# Fitting a helical minibinder to a pentatricopeptide repeat protein

A protein surface built from helices and loops poses a mixed chemical problem. Oily side chains gain from being covered, but charged groups and exposed backbone give up water at a cost, so a binder that buries them has to offer something in return. Here the surface belongs to a pentatricopeptide repeat-containing protein from the PACMAD clade of grasses, and the binder is a 65-residue miniprotein.

Target sequence: MGLMSDVRVRNSLIDLYAKTGSIQSSLKMFNEMLDRRNLVSWTSIISGFAMHGLSTEAVELFAEMRRTGIRPNRITFLSVLNACSHGGLVEHGLAFFKTMVYEYNMNPEVKHFGCIIDMLGRAGRLCEAEQIIGGLPMEVNVVVWRILLGCCSKYGEVEMGQRAIKKILYLERESGGDFAVLSNMLNELGRFSDAEQARKLVDQRKTVKIPGLALVGETR

Starting binder: MSRKQVAKYLKAHAKFYQSQVKKGKSKKEEKDETYNTIKAVAALFLDEEEQKELLKEVKKILEEN

A model of the two together, with the target as the first chain:
């Protein structure tokens, strides 16, 4: 009873110290827990290290967690994937995603796909990112396509960005903000005629009814 | 979705592409892009042995005609 309350308090302090900038205090609290570390303890310290850009260390903490026999959950995998994305550890992140699916039989969620796409995008592997999203057997959330669009904006990949916007419009009818992102990207590249075309698509959308999204039948 | 269902879906993708090529709705030049898309998804969900077996079948399907 008091021991479980102590664990919850210590886990909360791990998270608090990580968020307030004292990763060393977070780690000290984690280390002092010894055998009383649970899934929340491990996930909290891994997330804290990821937040502080200590990506290699987060990966090592995840490996240690597995050696203890404590089973990771989807949130744990999200934390280590985020660490890989921010640290540019692309091959580690891809391997962890496969471990989650193959070894632990977990179905990835939108956030896990988002991490993979963001990771590939940060590394400039945009074609691979688009191929993955487009080839998935399930319909992904529009958020994943928006992550790709953001990467396209950063790297100036206009044609890929246009394809991403078509998918976003198919999945969601009121995405005027996504055209603004594309228009801004084109203006920054000096492609003002193309930026004007993007703005016209926003105007057309306001006056045109879009058929039901399931009708287009892309990934079914 | 199980790994077996993913593999089945990816084979169906290859067959669908070939169907679209025969109908004149897709270009033969997109074969490599289709293969690379299937390979990228397989690498996320399947182990190395499952990937090798799947991609061998996919190559067969894509080289048909």
């Amino acid at each position: 009873m008091g021991l479980m309350s102590d664990v919850r308090v210590r886990n909360s302090l791990i998270d608090l110290y990580a968020k307030t900038g004292s990763i060393q205090s977070s780690l000290k609290m984690f280390n002092e827990m010894l055998d009383r570390r649970n899934l929340v303890s491990w996930t909290s310290i891994i997330s804290g290290f990821a937040m502080h850009g200590l990506s290699t260390e987060a990966v090592e903490l995840f490996a240690e967690m597995r050696r203890t026999g404590i089973r990771p959950n989807r949130i744990t995998f999200l934390s280590v994937l985020n660490a890989c994305s921010h640290g540019g550890l692309v091959e580690h992140g891809l391997a962890f995603f496969k471990t989650m699916v193959y070894e632990y039989n977990m179905n990835p969620e939108v956030k896990h796909f988002g991490c993979i796409i963001d990771m590939l995008g940060r590394a400039g592997r945009l074609c691979e990112a688009e191929q993955i999203i487009g080839g998935l057997p399930m319909e992904v959330n529009v958020v994943v396509w928006r992550i790709l669009l953001g990467c396209c904006s950063k790297y100036g990949e206009v044609e890929m960005g246009q394809r991403a916007i078509k998918k976003i419009l198919y999945l969601e009818r009121e995405s005027g903000g996504d055209f603004a992102v594309l228009s801004n990207m084109l203006n920054e590249l000096g492609r003002f005629s193309d930026a004007e075309q993007a703005r016209k698509l926003v105007d057309q959308r306001k006056t045109v009814k879009i058929p039901g999204l399931a009708l287009v039948g892309e990934t079914r | 979705m199980s790994r077996k269902q993913v593999a089945k879906y990816l084979k169906a993708h290859a067959k669908f592409y070939q169907s679209q090529v025969k109908k004149g709705k897709s270009k033969k030049e997109e074969k490599d892009e289709t293969y690379n898309t299937i390979k990228a998804v397989a690498a996320l969900f399947l182990d190395e042995e499952e990937q090798k077996e799947l991609l061998k079948e996919v190559k067969k399907i894509l080289e048909e005609n």

Every structure and every change in binding described here is predicted, not measured. A script chooses the substitutions, and each variant is built on the best design so far and compared with it. Substitutions always refer to the binder. The starting design cannot be placed reliably on the target, so its residues have no known partners.

## Y9H and A40F

The binder's Tyr9, in helix 1, becomes a smaller histidine, and Ala40, in helix 2, a bulky phenylalanine. The predicted outcome is a loss of binding. The variant has no dependable position either, so contacts offer no explanation.

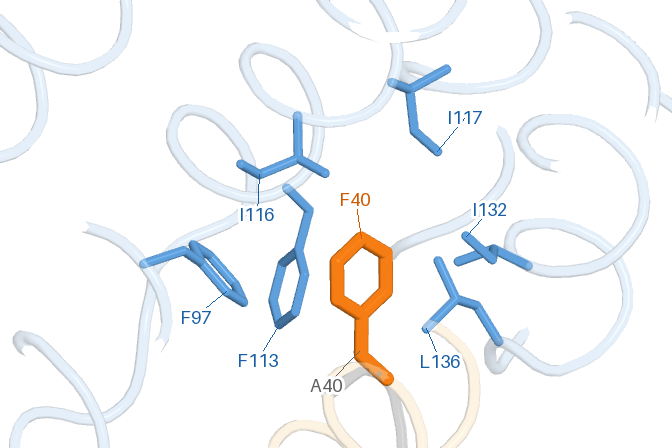
A40F near target Phe97, Phe113 and Ile132, with the old binder laid onto the new pose (old side chain gray, new one orange, target residues blue). These views use one predicted model apiece and draw its polar contacts as dashes; the discussion ignores those that don't recur across predictions.

## R3Q, N36D, A40R and L44I

Helix 1 loses the charge of Arg3, while helix 2 gains an acid, a base and a β-branched isoleucine. When it comes to this set, modelled binding gets worse. Placement stays uncertain, and the starting design stands.

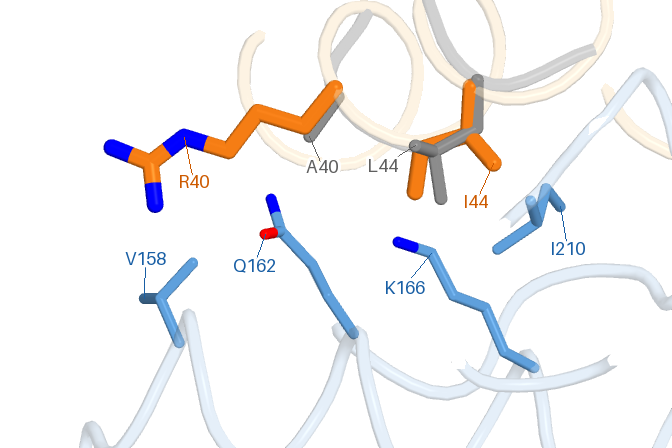
L44I and A40R near target Val158, Gln162 and Lys166, with the old binder laid onto the new pose.

## M1G and L44M

The binder's first residue loses its side chain, and Leu44 becomes a more flexible methionine. Set against the best design so far, the variant is predicted to bind more weakly. Neither new residue has a trustworthy contact.

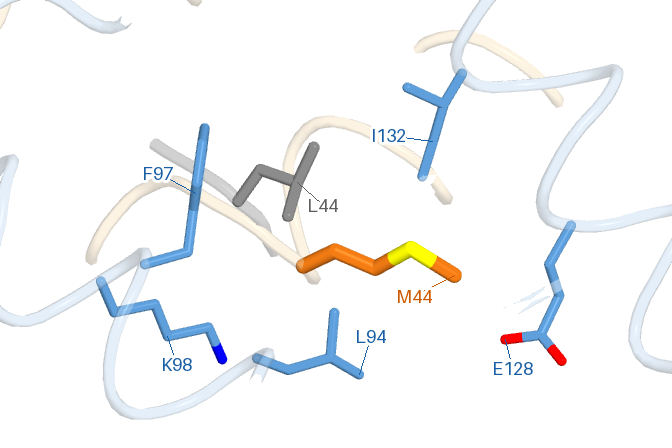
L44M with target Leu94, Phe97, Lys98 and Ile132.

## V41G, F45W and D47E

Helix 2 loses bulk at Val41 and gains it at Phe45, and the acid in the following loop lengthens. The binder ends up binding worse in the model, again without a defined site.

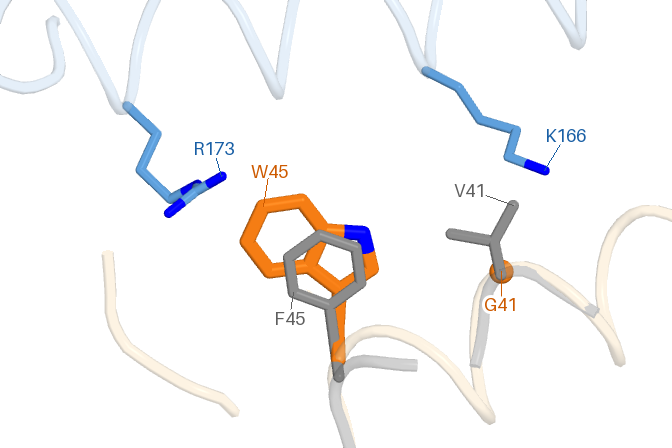
F45W and V41G near target Lys166 and Arg173, with the old binder laid onto the new pose.

## V41D and D47L

An oily helix position turns acidic, and an acidic loop position turns oily. This binder is expected to hold the target less tightly than the starting design. Its orientation is too uncertain to show why.

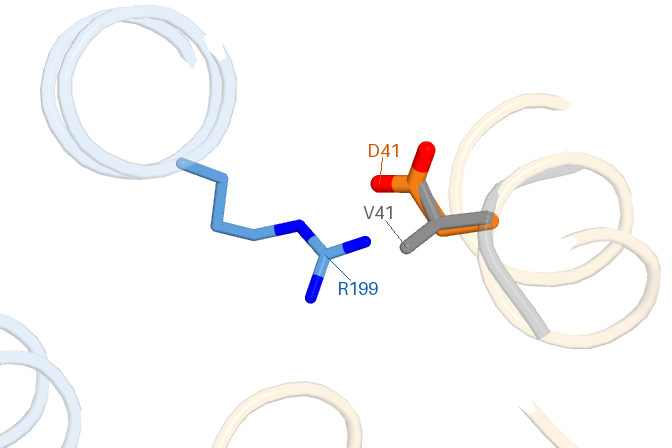
V41D near target Arg199, with the old binder laid onto the new pose.

## M1S, Y9F and N36E

The binder's Met1 becomes serine, Tyr9 loses its hydroxyl, and Asn36 becomes glutamate. The computed verdict on binding: worsened. No credible interface emerges.

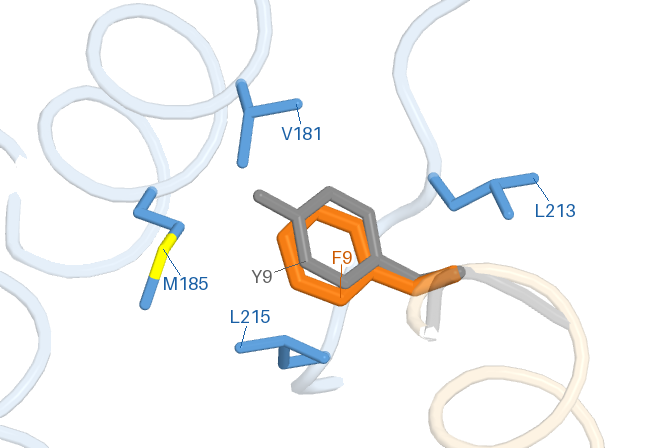
Y9F near target Val181, Met185, Leu213 and Leu215, with the old binder laid onto the new pose.

## M1L, F45I and Q51K

The binder's Met1 and Phe45 become branched aliphatic residues, and Gln51 in helix 3 gains a positive charge. The result is a predicted drop in binding, with the binder's location still unresolved.

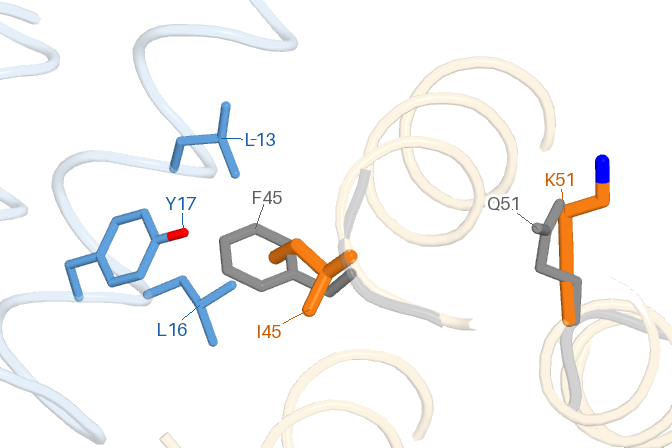
F45I and Q51K near target Leu13, Leu16 and Tyr17, with the old binder laid onto the new pose.

## Y9K, A43D and L44M

Lysine replaces the ring of Tyr9, while an aspartate and a methionine enter late in helix 2. Here predicted binding gets worse, and there is no reliable complex to interpret.

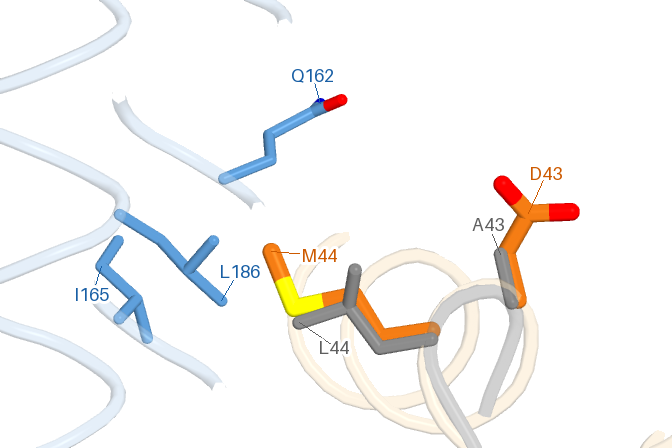
L44M and A43D near target Gln162, Ile165 and Leu186, with the old binder laid onto the new pose.

## R3M and V41N

The binder's Arg3 turns nonpolar and Val41 turns polar. Versus the best design so far, the variant is computed to bind more weakly. It too lacks a settled position, so the starting sequence is kept.

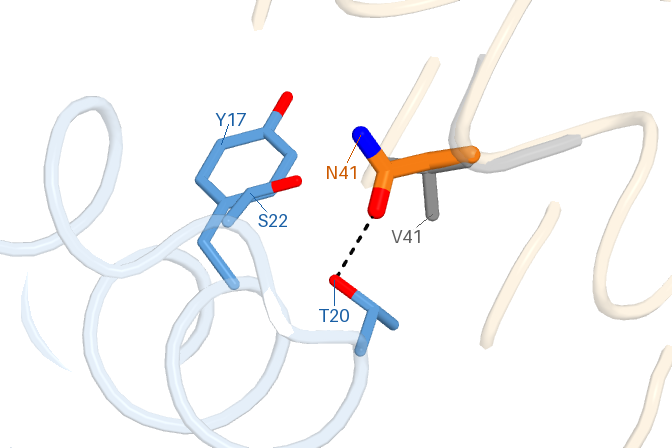
V41N near target Tyr17, Thr20 and Ser22, with the old binder laid onto the new pose.

## S2N, T37N and A40G

The binder's Ser2 and Thr37 become asparagines, and Ala40 loses its methyl group. None has a known partner beforehand. With these substitutions, the binder ends up with far better predicted binding, and all three are carried forward.

There is now a definite interface. The binder's Asn2 makes a backbone hydrogen bond with target Asn107, Asn37 rests against target Gly134, and Gly40 just grazes target Ile132. Glycine may let helix 2 approach more closely than a larger residue would, but no variant separates its effect from those of the asparagines.

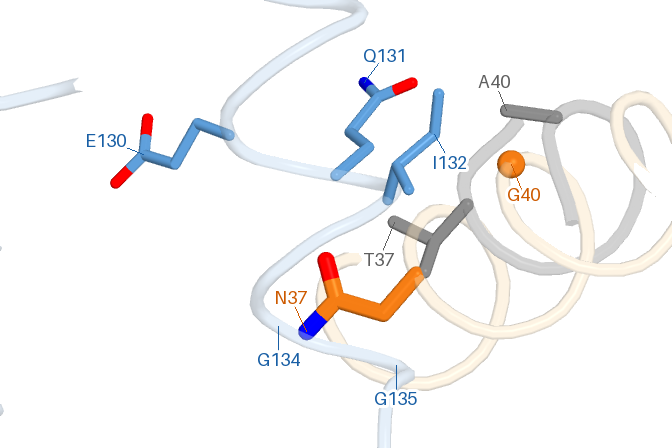
T37N and A40G with target Glu130, Gln131, Ile132, Gly134 and Gly135.

## Y9R, H13L, N36T and L46K

All four of these binder residues touch the target. Tyr9 hydrogen-bonds to the backbone of Gly135 and leans on Pro137, His13 covers Gly135, Asn36 meets Gln131, and Leu46 has a backbone hydrogen bond with Lys98.

The variant is expected to bind far less tightly than the best design so far, and it loses its defined placement. Removing the tyrosine may be costly, and Lys46 could be repelled by target Lys98, but the blame cannot be divided.

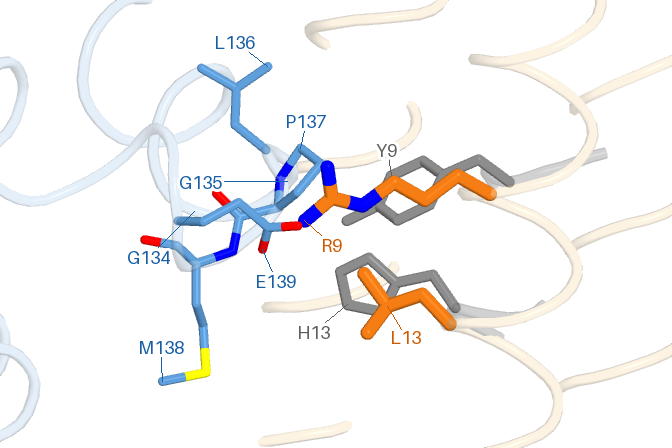
Y9R and H13L near target Gly134, Gly135, Leu136 and Pro137, with the variant laid onto the earlier design's pose.

## H13K and F45Y

The binder's His13 lies over target Gly135, and Phe45 sits among target Phe97, Val101, Pro108 and Phe113. The predicted verdict on binding: improved, so both substitutions stay.

Lys13 and Tyr45 keep the same partners, so the contacts do not explain the gain. They do suggest why both are tolerated: lysine's methylene chain can lie across a glycine, and tyrosine preserves the ring facing the oily patch.

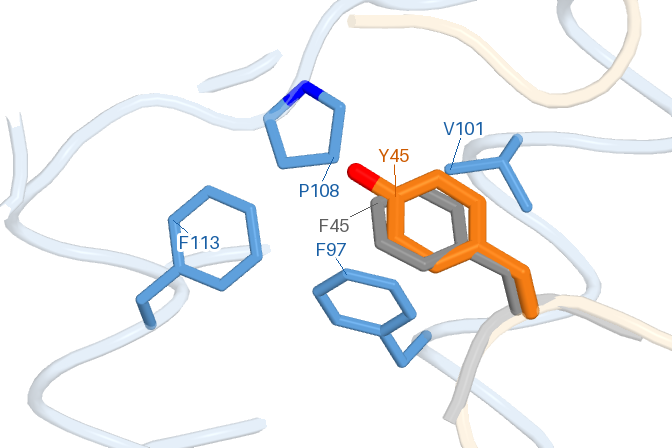
F45Y with target Phe97, Val101, Pro108 and Phe113, with the old binder laid onto the new pose.

## R3F, F16Y and Y45M

The binder's Arg3 lies against target Val101 and Tyr102, Phe16 has no lasting contact, and Tyr45 occupies the oily patch. The outcome is a predicted loss of binding, and the variant is dropped.

Met45 reaches the same residues as the tyrosine, and Tyr16 stays out of contact. Phe3, however, loses arginine's partners, and the backbone bond from binder Asn2 to target Asn107 disappears. A loosened start of helix 1 is a plausible cause, though methionine may also fill the patch less well.

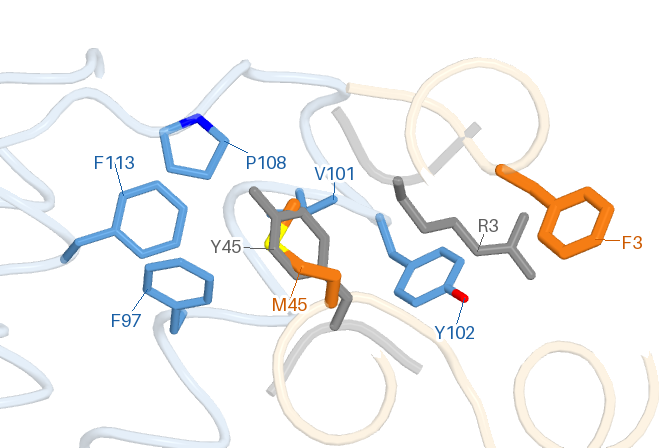
Y45M and R3F with target Phe97, Val101, Tyr102, Pro108 and Phe113.

## Q5L, K25H and N36I

The binder's Gln5 only brushes target Asn107, Lys25 sits in a loop without a regular partner, and Asn36 meets target Gln131. For this trio, modelled binding gets much worse, and none is kept.

Ile36 still touches Gln131, while Leu5 and His25 make no lasting contact. Elsewhere, binder Leu44 picks up target Ile132 and Tyr45 loses target Phe113, hinting that helix 2 sits differently. Isoleucine may be a poor neighbor for a polar amide, but these small shifts do not account well for so large a drop.

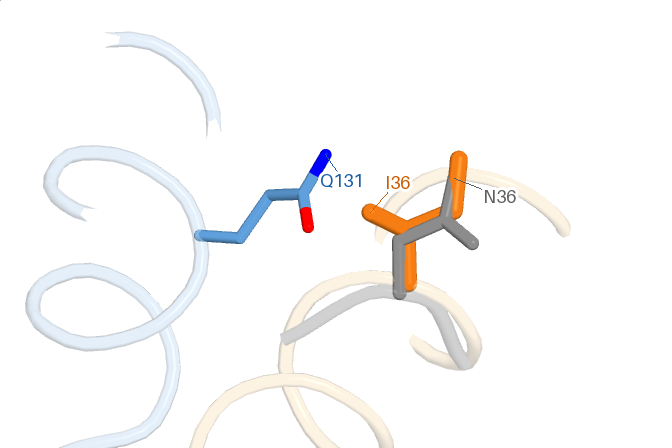
N36I with target Gln131.

## N2I, K15R, T34E and L46F

The binder's Asn2 and Leu46 make backbone hydrogen bonds with target Asn107 and Lys98, respectively, while Lys15 and Thr34 have no stable contacts. Against the best design so far, the variant is predicted to bind tighter, and all four substitutions are adopted.

The binder shifts on the target. Ile2 gives up the hydrogen bond but nestles against target Val101, Asn105, Met106 and Asn107. Phe46 only skims Lys98, and Arg15 and Glu34 remain off the interface. Burying the isoleucine is the most visible explanation, although its contribution is not isolated.

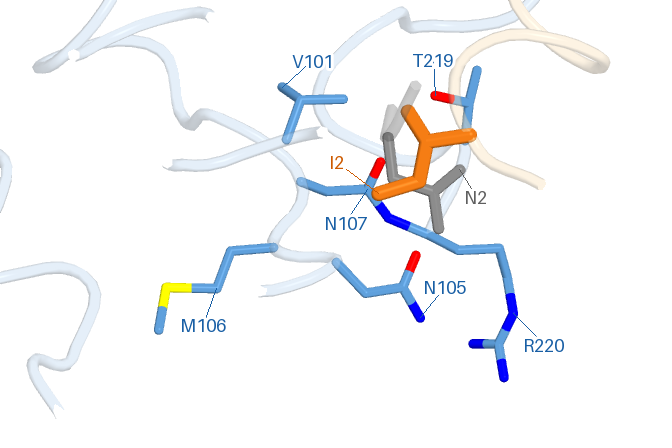
N2I with target Val101, Asn105, Met106, Asn107, Thr219 and Arg220.

## Y9D, A43G and Y45I

The binder's Tyr9 holds the Gly135 backbone and Pro137 of the target, and Ala43 has a backbone hydrogen bond with Lys98. Tyr45 now touches Phe97, Val101 and Phe113. After these substitutions, the binder ends up binding far worse in the model.

Asp9 makes no lasting contact, and Ile45 retains only Val101, while Gly43 keeps its backbone bond. New hydrogen bonds, from the backbone of binder Phe46 to target Lys98 and from binder Asp47 to target Tyr102, do not make up the difference. Losing both aromatic rings is the likely cost, and the variant is discarded.

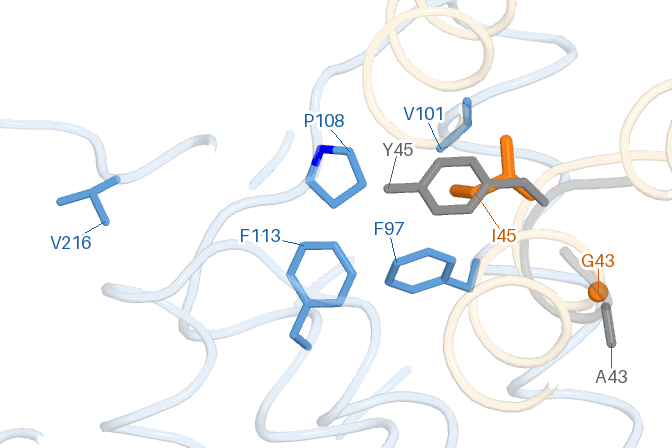
Y45I and A43G with target Phe97, Val101, Pro108, Phe113 and Val216.

## I2V, Q5F and Y9W

The binder's Ile2 sits against target Val101 and the Asn105–Asn107 loop, Gln5 now touches Thr219, and Tyr9 still engages Gly135 and Pro137. This binder should, by prediction, hold the target less tightly than the best design so far.

Val2 gains a backbone hydrogen bond with Asn105 but no longer reaches Met106, and Phe5 loses Thr219. Trp9 spreads over Gly135, Leu136 and Pro137 without the tyrosine's hydrogen bond. The larger ring apparently cannot offset these combined losses.

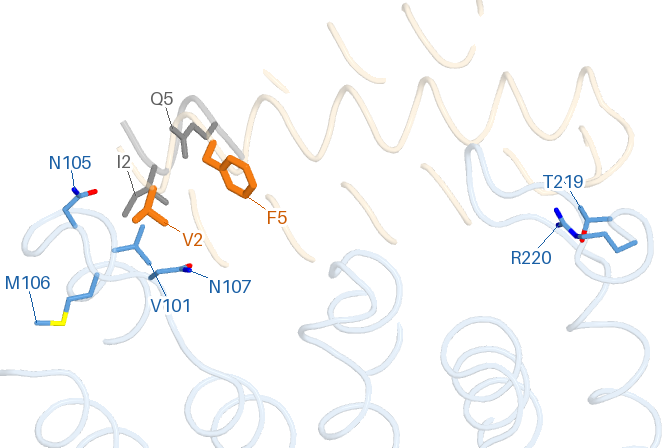
I2V and Q5F with target Val101, Asn105, Met106, Asn107, Thr219 and Arg220.

## The resulting design

The best design overall carries S2I, H13K, K15R, T34E, T37N, A40G, F45Y and L46F. It is predicted to bind far better than the start, through a confidently modelled interface.

Final binder: MIRKQVAKYLKAKARFYQSQVKKGKSKKEEKDEEYNNIKGVAALYFDEEEQKELLKEVKKILEEN

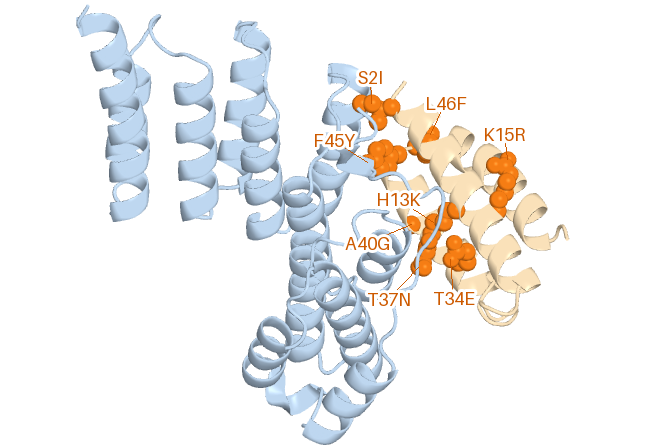
The whole final complex, with the target pale blue, the binder pale orange and the side chains that differ from the start as orange spheres.

## What this target wants

The predictions favor nonpolar cover for the target's Phe97, Val101, Phe113 and Ile116, supplied by binder Leu44 and an aromatic ring at position 45. Nearby, binder Val41 covers target Ile132, Gly135 and Leu136, and Ala43 makes a backbone hydrogen bond with target Lys98.

Around target Gly134 and Gly135, they favor a close approach and partners for the backbone. Binder Tyr9 bonds to Gly135 while resting on Pro137, and Lys13 bonds to Gly134. Helix 2 presents modest amides at 36 and 37 and a glycine at 40. At the start of helix 1, the favored set is Ile2 against the target's Asn105–Asn107 loop, Arg3 against Tyr102 and Gln5 against Thr219.

Predicted binding falls in variants that replace Tyr9, remove the ring at 45, put oily residues at 3 or 5, or place β-branched ones at 36. Every variant changes several residues at once, so these are patterns to avoid more than firm rules for single positions.